Q: What surface does this minibinder cover on its target, a DUF4142 domain-containing protein from Hymenobacter?

A: Mainly a helical stretch near the C-terminus, with some contacts nearer the N-terminus. All structures and binding effects discussed here are computed, not measured.

Q: The target sequence is MKTSFLTLTYVTALVAMSACSQDNTATTDTAAENVSNTDSGPMTMHVPDTSNTDVTTAAEARTAPPMLNGSTITGKDFVLKADQGGHNEIGLSKLALEKGVTGDVKAFATKMIDDHTKAGNELKVVAQKKNIALPGEMDPYHKSLYDQMSKMSGKQFEQAYVSQMVKDHQQTVDLLNGEIQAGSDPDVKAWAQKTLPVVQQHTTMAQHNEGMNM

The 68-residue starting binder is QRSRFSRKELRRRLRRLRTSYIRRYDTLNRYFGKAEDRGDYGKALKIAKQMERATKSYRRARLSLAAN

Predicted structure:
């Protein structure tokens, strides 16, 4: 292991992709969840990770769905923004690889490209069914950010990249929740429901890299 | 204000805190992958939120300990 970052998590997740674990998951998950919950931070048992009973509630308040003209963004407008969001993450992550990021950040950037390409291809199928023309590119704000970050290198670039990934993915979680809660198209909602856990994992991974790198 | 722990003891506690967190994070991420492979997106989301809570709790505990 050449990396000093927590790329081990990505490697572990790749092993789980074998899909051979279905038959024992329920029992093992229960036991592992109990062990994980009881073994976290024994010297810090009074730390609020368990006493912070409704971190979900606080997260829900911080993840309020974005609005357009006083209405939650859903339907066609959601599809257009989700498409640009995926291209934003792919574009910035390709730039990260071109800049030669290593370790956990390289593994993260690779995962961003793979996962957002997959999700984007699935969204294209939904959009074609709905006669929605997709932008197929980064939004103007992220194109400008791409140009600014292209002038950075080394640690400066890496810190800007990871920080931006946290912001973008937090915003995308809010966007997905808005469609799930208020959307009326079952195909669009199904895409959002499938994509939300992946984007939530990405958010946590970006926060992990930000915390470990600082 | 006076430090709660020596520099050596603080470093030991920070290392233990990080090791415990990494183990929990890796375990949860493995179960996340299993849930995704089954198409159980509801469970995958619950696990992903557990991972976020674990990361936030670790960061708070690390900051509290570093403030020594």
């Amino acid at each position: 292991m050449k990396t000093s970052f927590l790329t081990l998590t990505y490697v572990t997740a790749l092993v789980a992709m074998s899909a051979c674990s279905q038959d024992n998951t329920a029992t093992t998950d229960t036991a592992a969840e109990n062990v994980s919950n009881t073994d976290s931070g024994p010297m810090t048992m009074h730390v609020p990770d368990t006493s912070n009973t409704d971190v979900t509630t606080a997260a829900e308040a911080r993840t309020a769905p974005p609005m357009l003209n006083g209405s939650t963004i859903t339907g066609k407008d959601f599809v257009l923004k989700a498409d640009q969001g995926g291209h934003n993450e792919i574009g910035l992550s390709k730039l990260a690889l071109e800049k030669g990021v290593t370790g956990d950040v390289k593994a993260f950037a690779t995962k961003m490209i793979d996962d957002h390409t997959k999700a984007g291809n699935e969204l294209k199928v939904v959009a074609q069914k709905k006669n929605i023309a997709l932008p197929g590119e980064m939004d103007p704000y992220h194109k400008s950010l791409y140009d600014q970050m292209s002038k950075m290198s080394g640690k400066q670039f890496e810190q800007a990249y990871v920080s931006q990934m946290v912001k973008d993915h937090q915003q995308t979680v809010d966007l997905l929740n808005g469609e799930i809660q208020a959307g009326s198209d079952p195909d669009v909602k199904a895409w959002a429901q499938k994509t939300l856990p992946v984007v939530q994992q990405h958010t946590t991974m970006a926060q992990h890299n930000e915390g470990m790198n600082m | 204000q006076r430090s709660r722990f020596s520099r050596k003891e603080l470093r030991r506690r920070l290392r233990r805190l990080r090791t415990s967190y990494i183990r929990r994070y890796d375990t949860l991420n493995r179960y996340f992958g299993k849930a995704e492979d089954r198409g159980d997106y509801g469970k995958a989301l619950k696990i992903a939120k557990q991972m976020e809570r674990a990361t936030k709790s670790y960061r708070r505990a690390r900051l509290s300990l570093a403030a020594n």

What does R59K do in the binder's second helix?

A: R59 only grazes the target's Q207 and E210. The mutant comes out ahead in the prediction and becomes the reference. In a new pose, K59 hydrogen-bonds to the Q207 backbone and forms a salt bridge with E210. The shorter lysine probably places its charge better.

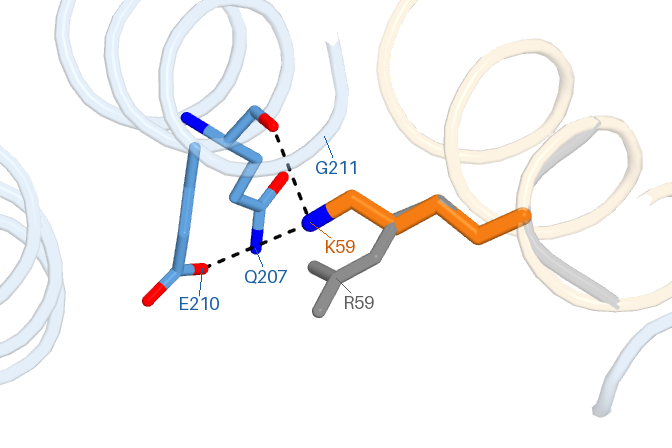
R59K beside target Q207, E210 and G211, with the old side chain gray, the new one orange and target residues blue. Each close-up shows one of several predicted models, with close polar atoms joined by dashes; the text goes by what most predictions agree on, which may be fewer bonds.

Q: And F32I, in the first helix?

A: F32 rests against target P197 and Q201. Predicted affinity is far lower, so F32 stays. Isoleucine keeps Q201 but loses P197, and contacts gained elsewhere do not compensate. A flat aromatic ring likely covers the proline better than a branched chain does.

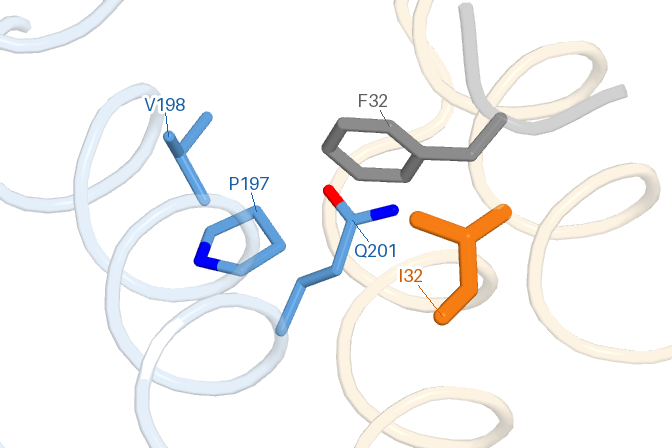
F32I with target P197, V198 and Q201.

Q: What about Q50S?

A: Q50, in the second helix, has no lasting contact with the target here. The prediction is about level, and the reference stands. Serine finds no partner either.

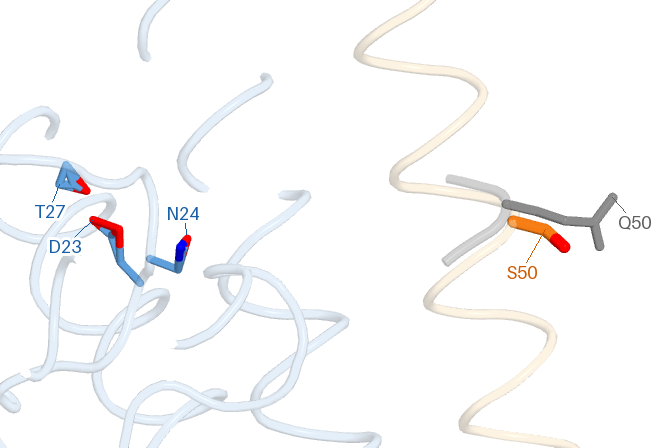
Q50S with target D23, N24 and T27.

Q: How does G33V fare?

A: G33, in the first helix, holds no regular target contact. The change is computed to be unfavorable and is dropped. Valine meets target S4, but in a different pose. Its branched side chain may strain the helix or disturb the fit.

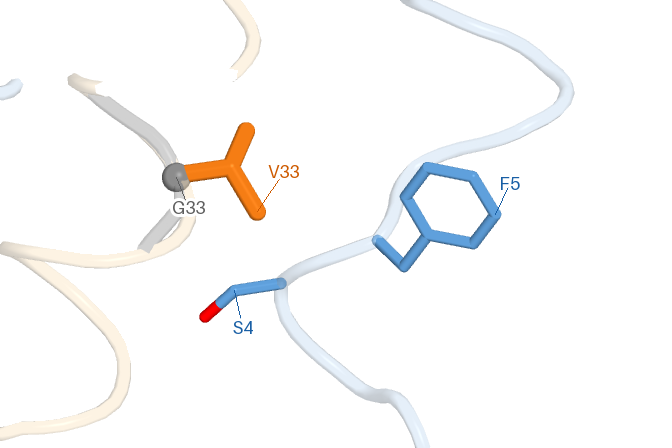
G33V near target S4 and F5.

Q: What happens with E52M/K59M?

A: In the second helix, E52 hydrogen-bonds to target Q200 and Q207, while K59 holds the Q207 backbone and E210. This mutant falls far behind in the prediction and is discarded. The pose changes, with M52 against target T203, T204 and Q207, and M59 against G211. Losing the polar links may be the cost, though this pair alone cannot show which change matters.

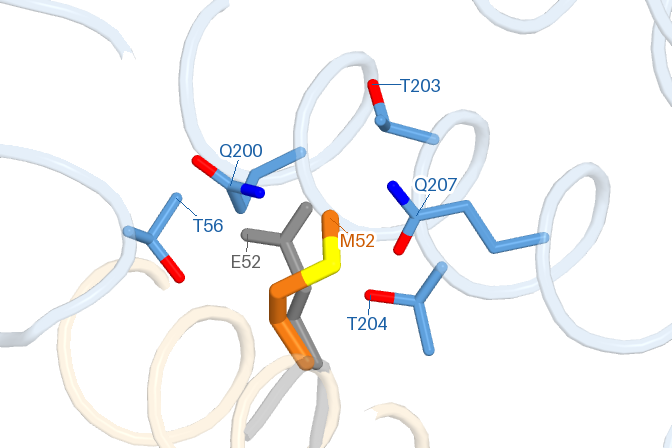
E52M with target Q200, T203, T204 and Q207.

Q: And Y25F?

A: Y25, in the first helix, leans on target H208. Predicted affinity is essentially unchanged, so tyrosine stays. Phenylalanine touches T204 and M205 as well as H208, suggesting that the ring can do without its hydroxyl.

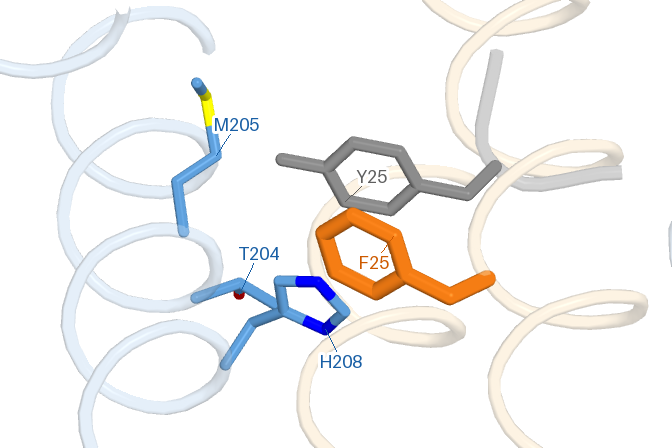
Y25F with target T204, M205 and H208.

Q: What does K56L do?

A: K56, in the second helix, sits near the target's R62, another positive charge. The change is computed to be favorable and joins the reference. The binder adopts a different pose, with L56 just brushing target Q207. Relief of charge repulsion may contribute, as may leucine's preference for helices.

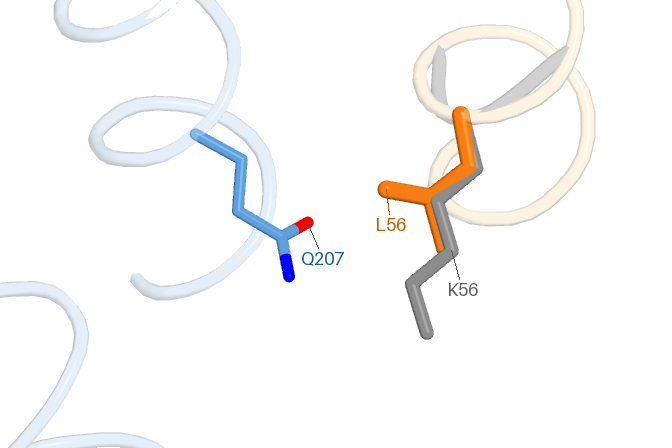
K56L beside target Q207.

Q: What about I22L/Y25F, both in the first helix?

A: I22 grazes target M17, and Y25 now lies against T204. The pair comes out ahead in the prediction, and both changes are kept. L22 lightly touches target H208, and F25 skims T204 and M205, which hardly explains the gain. Y25F was neutral earlier, hinting at a role for I22L, but the reference has changed since then.

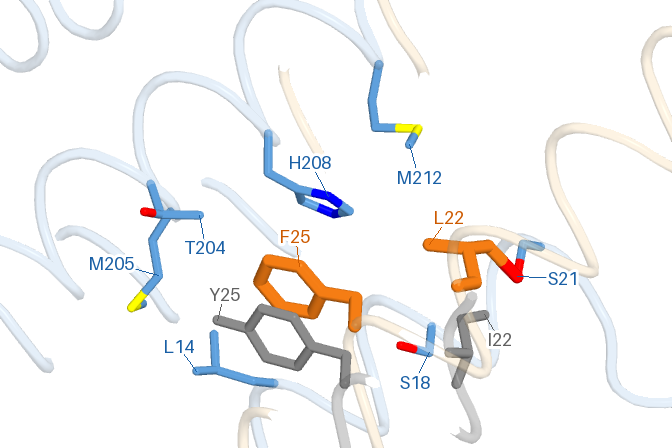
I22L/Y25F with target L14, T204, M205, H208 and M212.

Q: And L56Q?

A: L56 makes only glancing contact with target Q207. Predicted affinity is lower, so leucine remains. Glutamine loses out despite hydrogen-bonding to Q207. Since it is also uncharged, this position seems to favor a nonpolar side chain beyond simply avoiding a positive one.

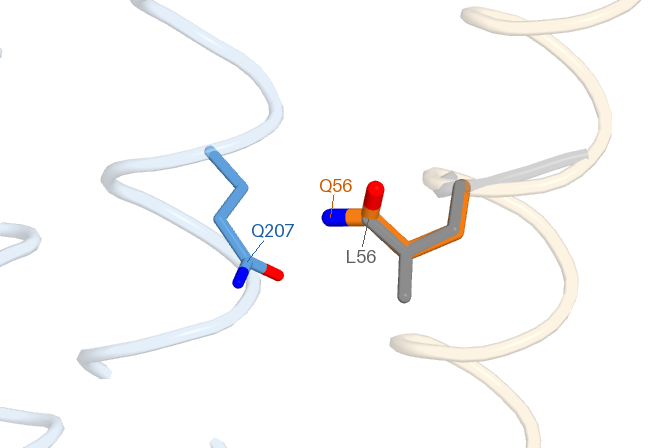
L56Q beside target Q207.

Q: How does Y31F/K49F compare?

A: Y31, in the first helix, contacts target V35, and K49, in the second, lies along Q200. The mutant roughly ties in the prediction and is not kept. F31 loses steady contact, while F49 reaches target E60, R62 and Q200, and binder F25 picks up target L14. Gains and losses may cancel.

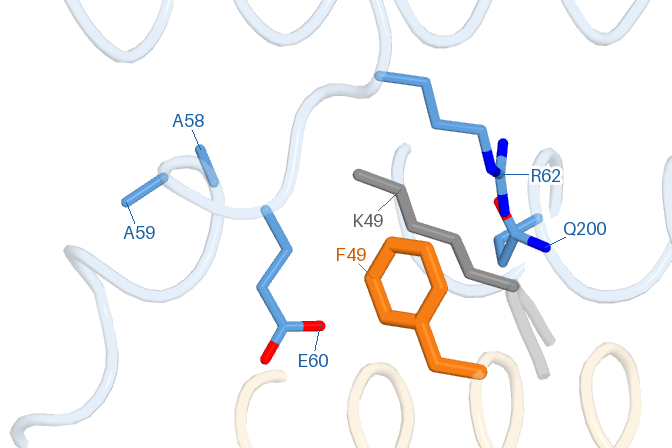
K49F with target E60, R62 and Q200.

Q: What about E52M by itself?

A: E52 touches target Q207 and hydrogen-bonds to it and Q200. The change is computed to be about neutral, so the reference holds. M52 lies against target A59, T203, T204 and Q207, with a backbone hydrogen bond to T204, and binder K59 gains a hydrogen bond to Q207. These apparently replace glutamate's bonds. That points to K59M as the trouble in E52M/K59M, although the references differ.

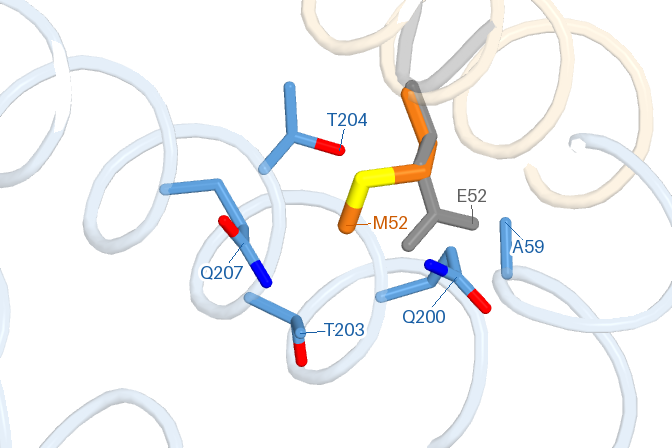
E52M with target A59, Q200, T203, T204 and Q207.

Q: And S20H?

A: S20, in the first helix, has no persistent target partner. Predicted affinity stays about the same, and serine is retained. Histidine also makes no lasting contact, so the position probably matters little to the interface.

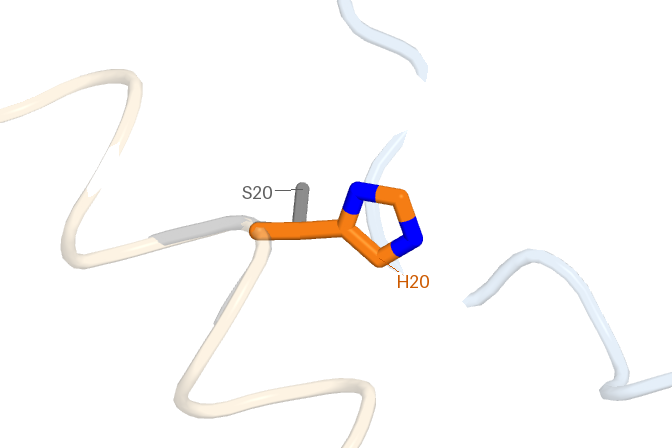
S20H, with no target residue close enough to draw.

Q: What does E36M/E52M/L63R do?

A: E36, in the first helix, grazes target V198, E52 bonds to Q200 and Q207, and L63, late in the second helix, has no regular partner. Predicted affinity is higher, and all three changes enter the reference. M36 covers target P197 and V198, M52 repeats its contacts with T203, T204 and Q207, and K59 again gains its bond to Q207. R63 stays unengaged. Methionine plausibly suits the nonpolar P197 and V198 better than glutamate, but E36M is not isolated, so the credit belongs to the set.

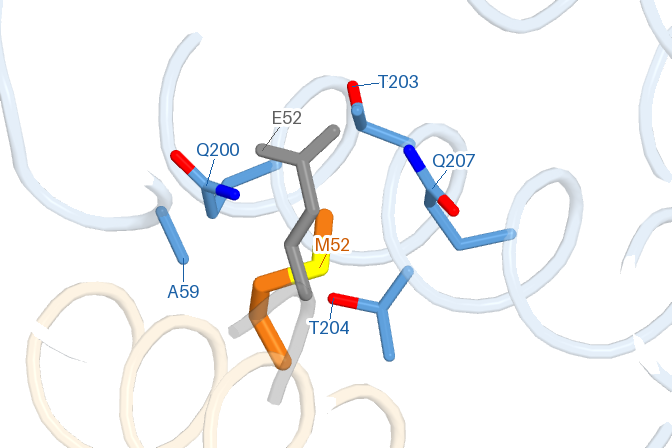
E52M, one of the three changes, with target Q200, T203, T204 and Q207.

Q: How about R53L?

A: R53, in the second helix, rests on target T56. The prediction hardly moves, so arginine stays. Leucine contacts target V55 instead, while binder L22 gains target V15 and binder Q50 loses target V35. It looks like an even trade.

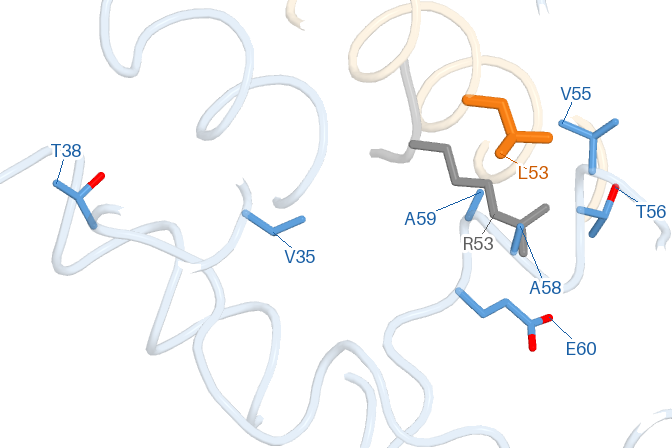
R53L with target V35, V55 and T56.

Q: And D26N?

A: D26, in the first helix, just reaches target V15. The mutant comes out about even in the prediction and is set aside. Asparagine brushes target A13 and M17, and binder Q50 loses target V35. The charge seems unimportant at so light a contact.

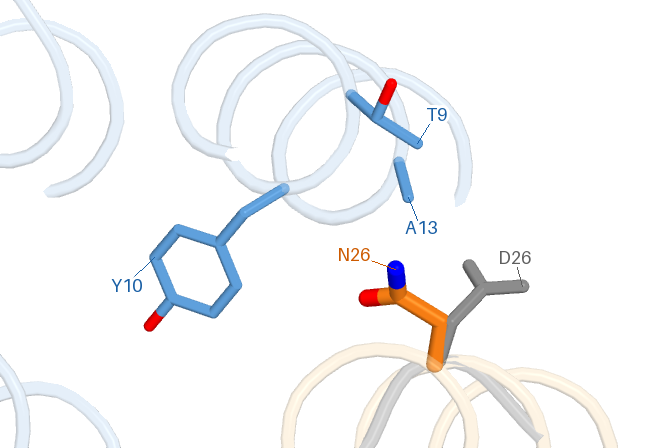
D26N near target T9, Y10 and A13.

Q: Which design is best overall?

A: The one carrying I22L/Y25F/E36M/E52M/K56L/R59K/L63R. It comes out far ahead of the start in the prediction, with a confidently modelled interface.

Its sequence is QRSRFSRKELRRRLRRLRTSYLRRFDTLNRYFGKAMDRGDYGKALKIAKQMMRATLSYKRARRSLAAN

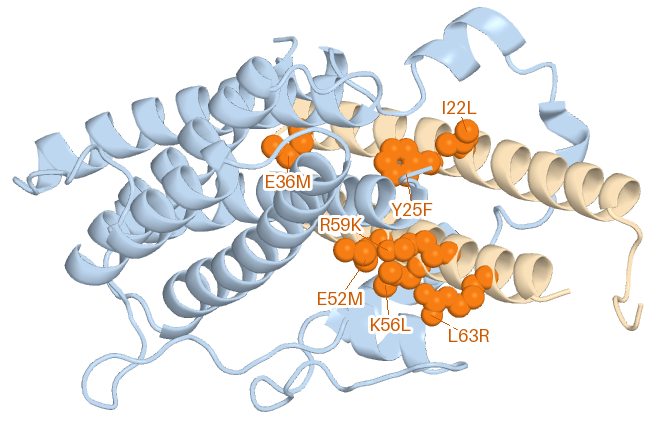
The final complex, with the target pale blue, the binder pale orange and the changed side chains as orange spheres.

Q: What does this target want from a binder?

A: The predictions favor nonpolar cover around target P197, supplied by binder F32, M36, A44 and L45, with an aromatic ring at 32. Further along, they favor lysine at binder position 59, bonding to target Q207, and leucine at 56, which ends up against target V55. Position 52 accepts either glutamate's hydrogen bonds or methionine's packing.

Binder Y21, N29 and R62 hydrogen-bond to target H208, Q201 and the G211 backbone respectively, while binder R18 and Y58 cover target M212. These positions are not varied, so their needs are untested.

The predictions disfavor isoleucine at binder position 32, valine at 33, lysine or glutamine at 56, and probably methionine at 59. An added contact does not by itself raise predicted affinity, especially when it displaces one that already fits.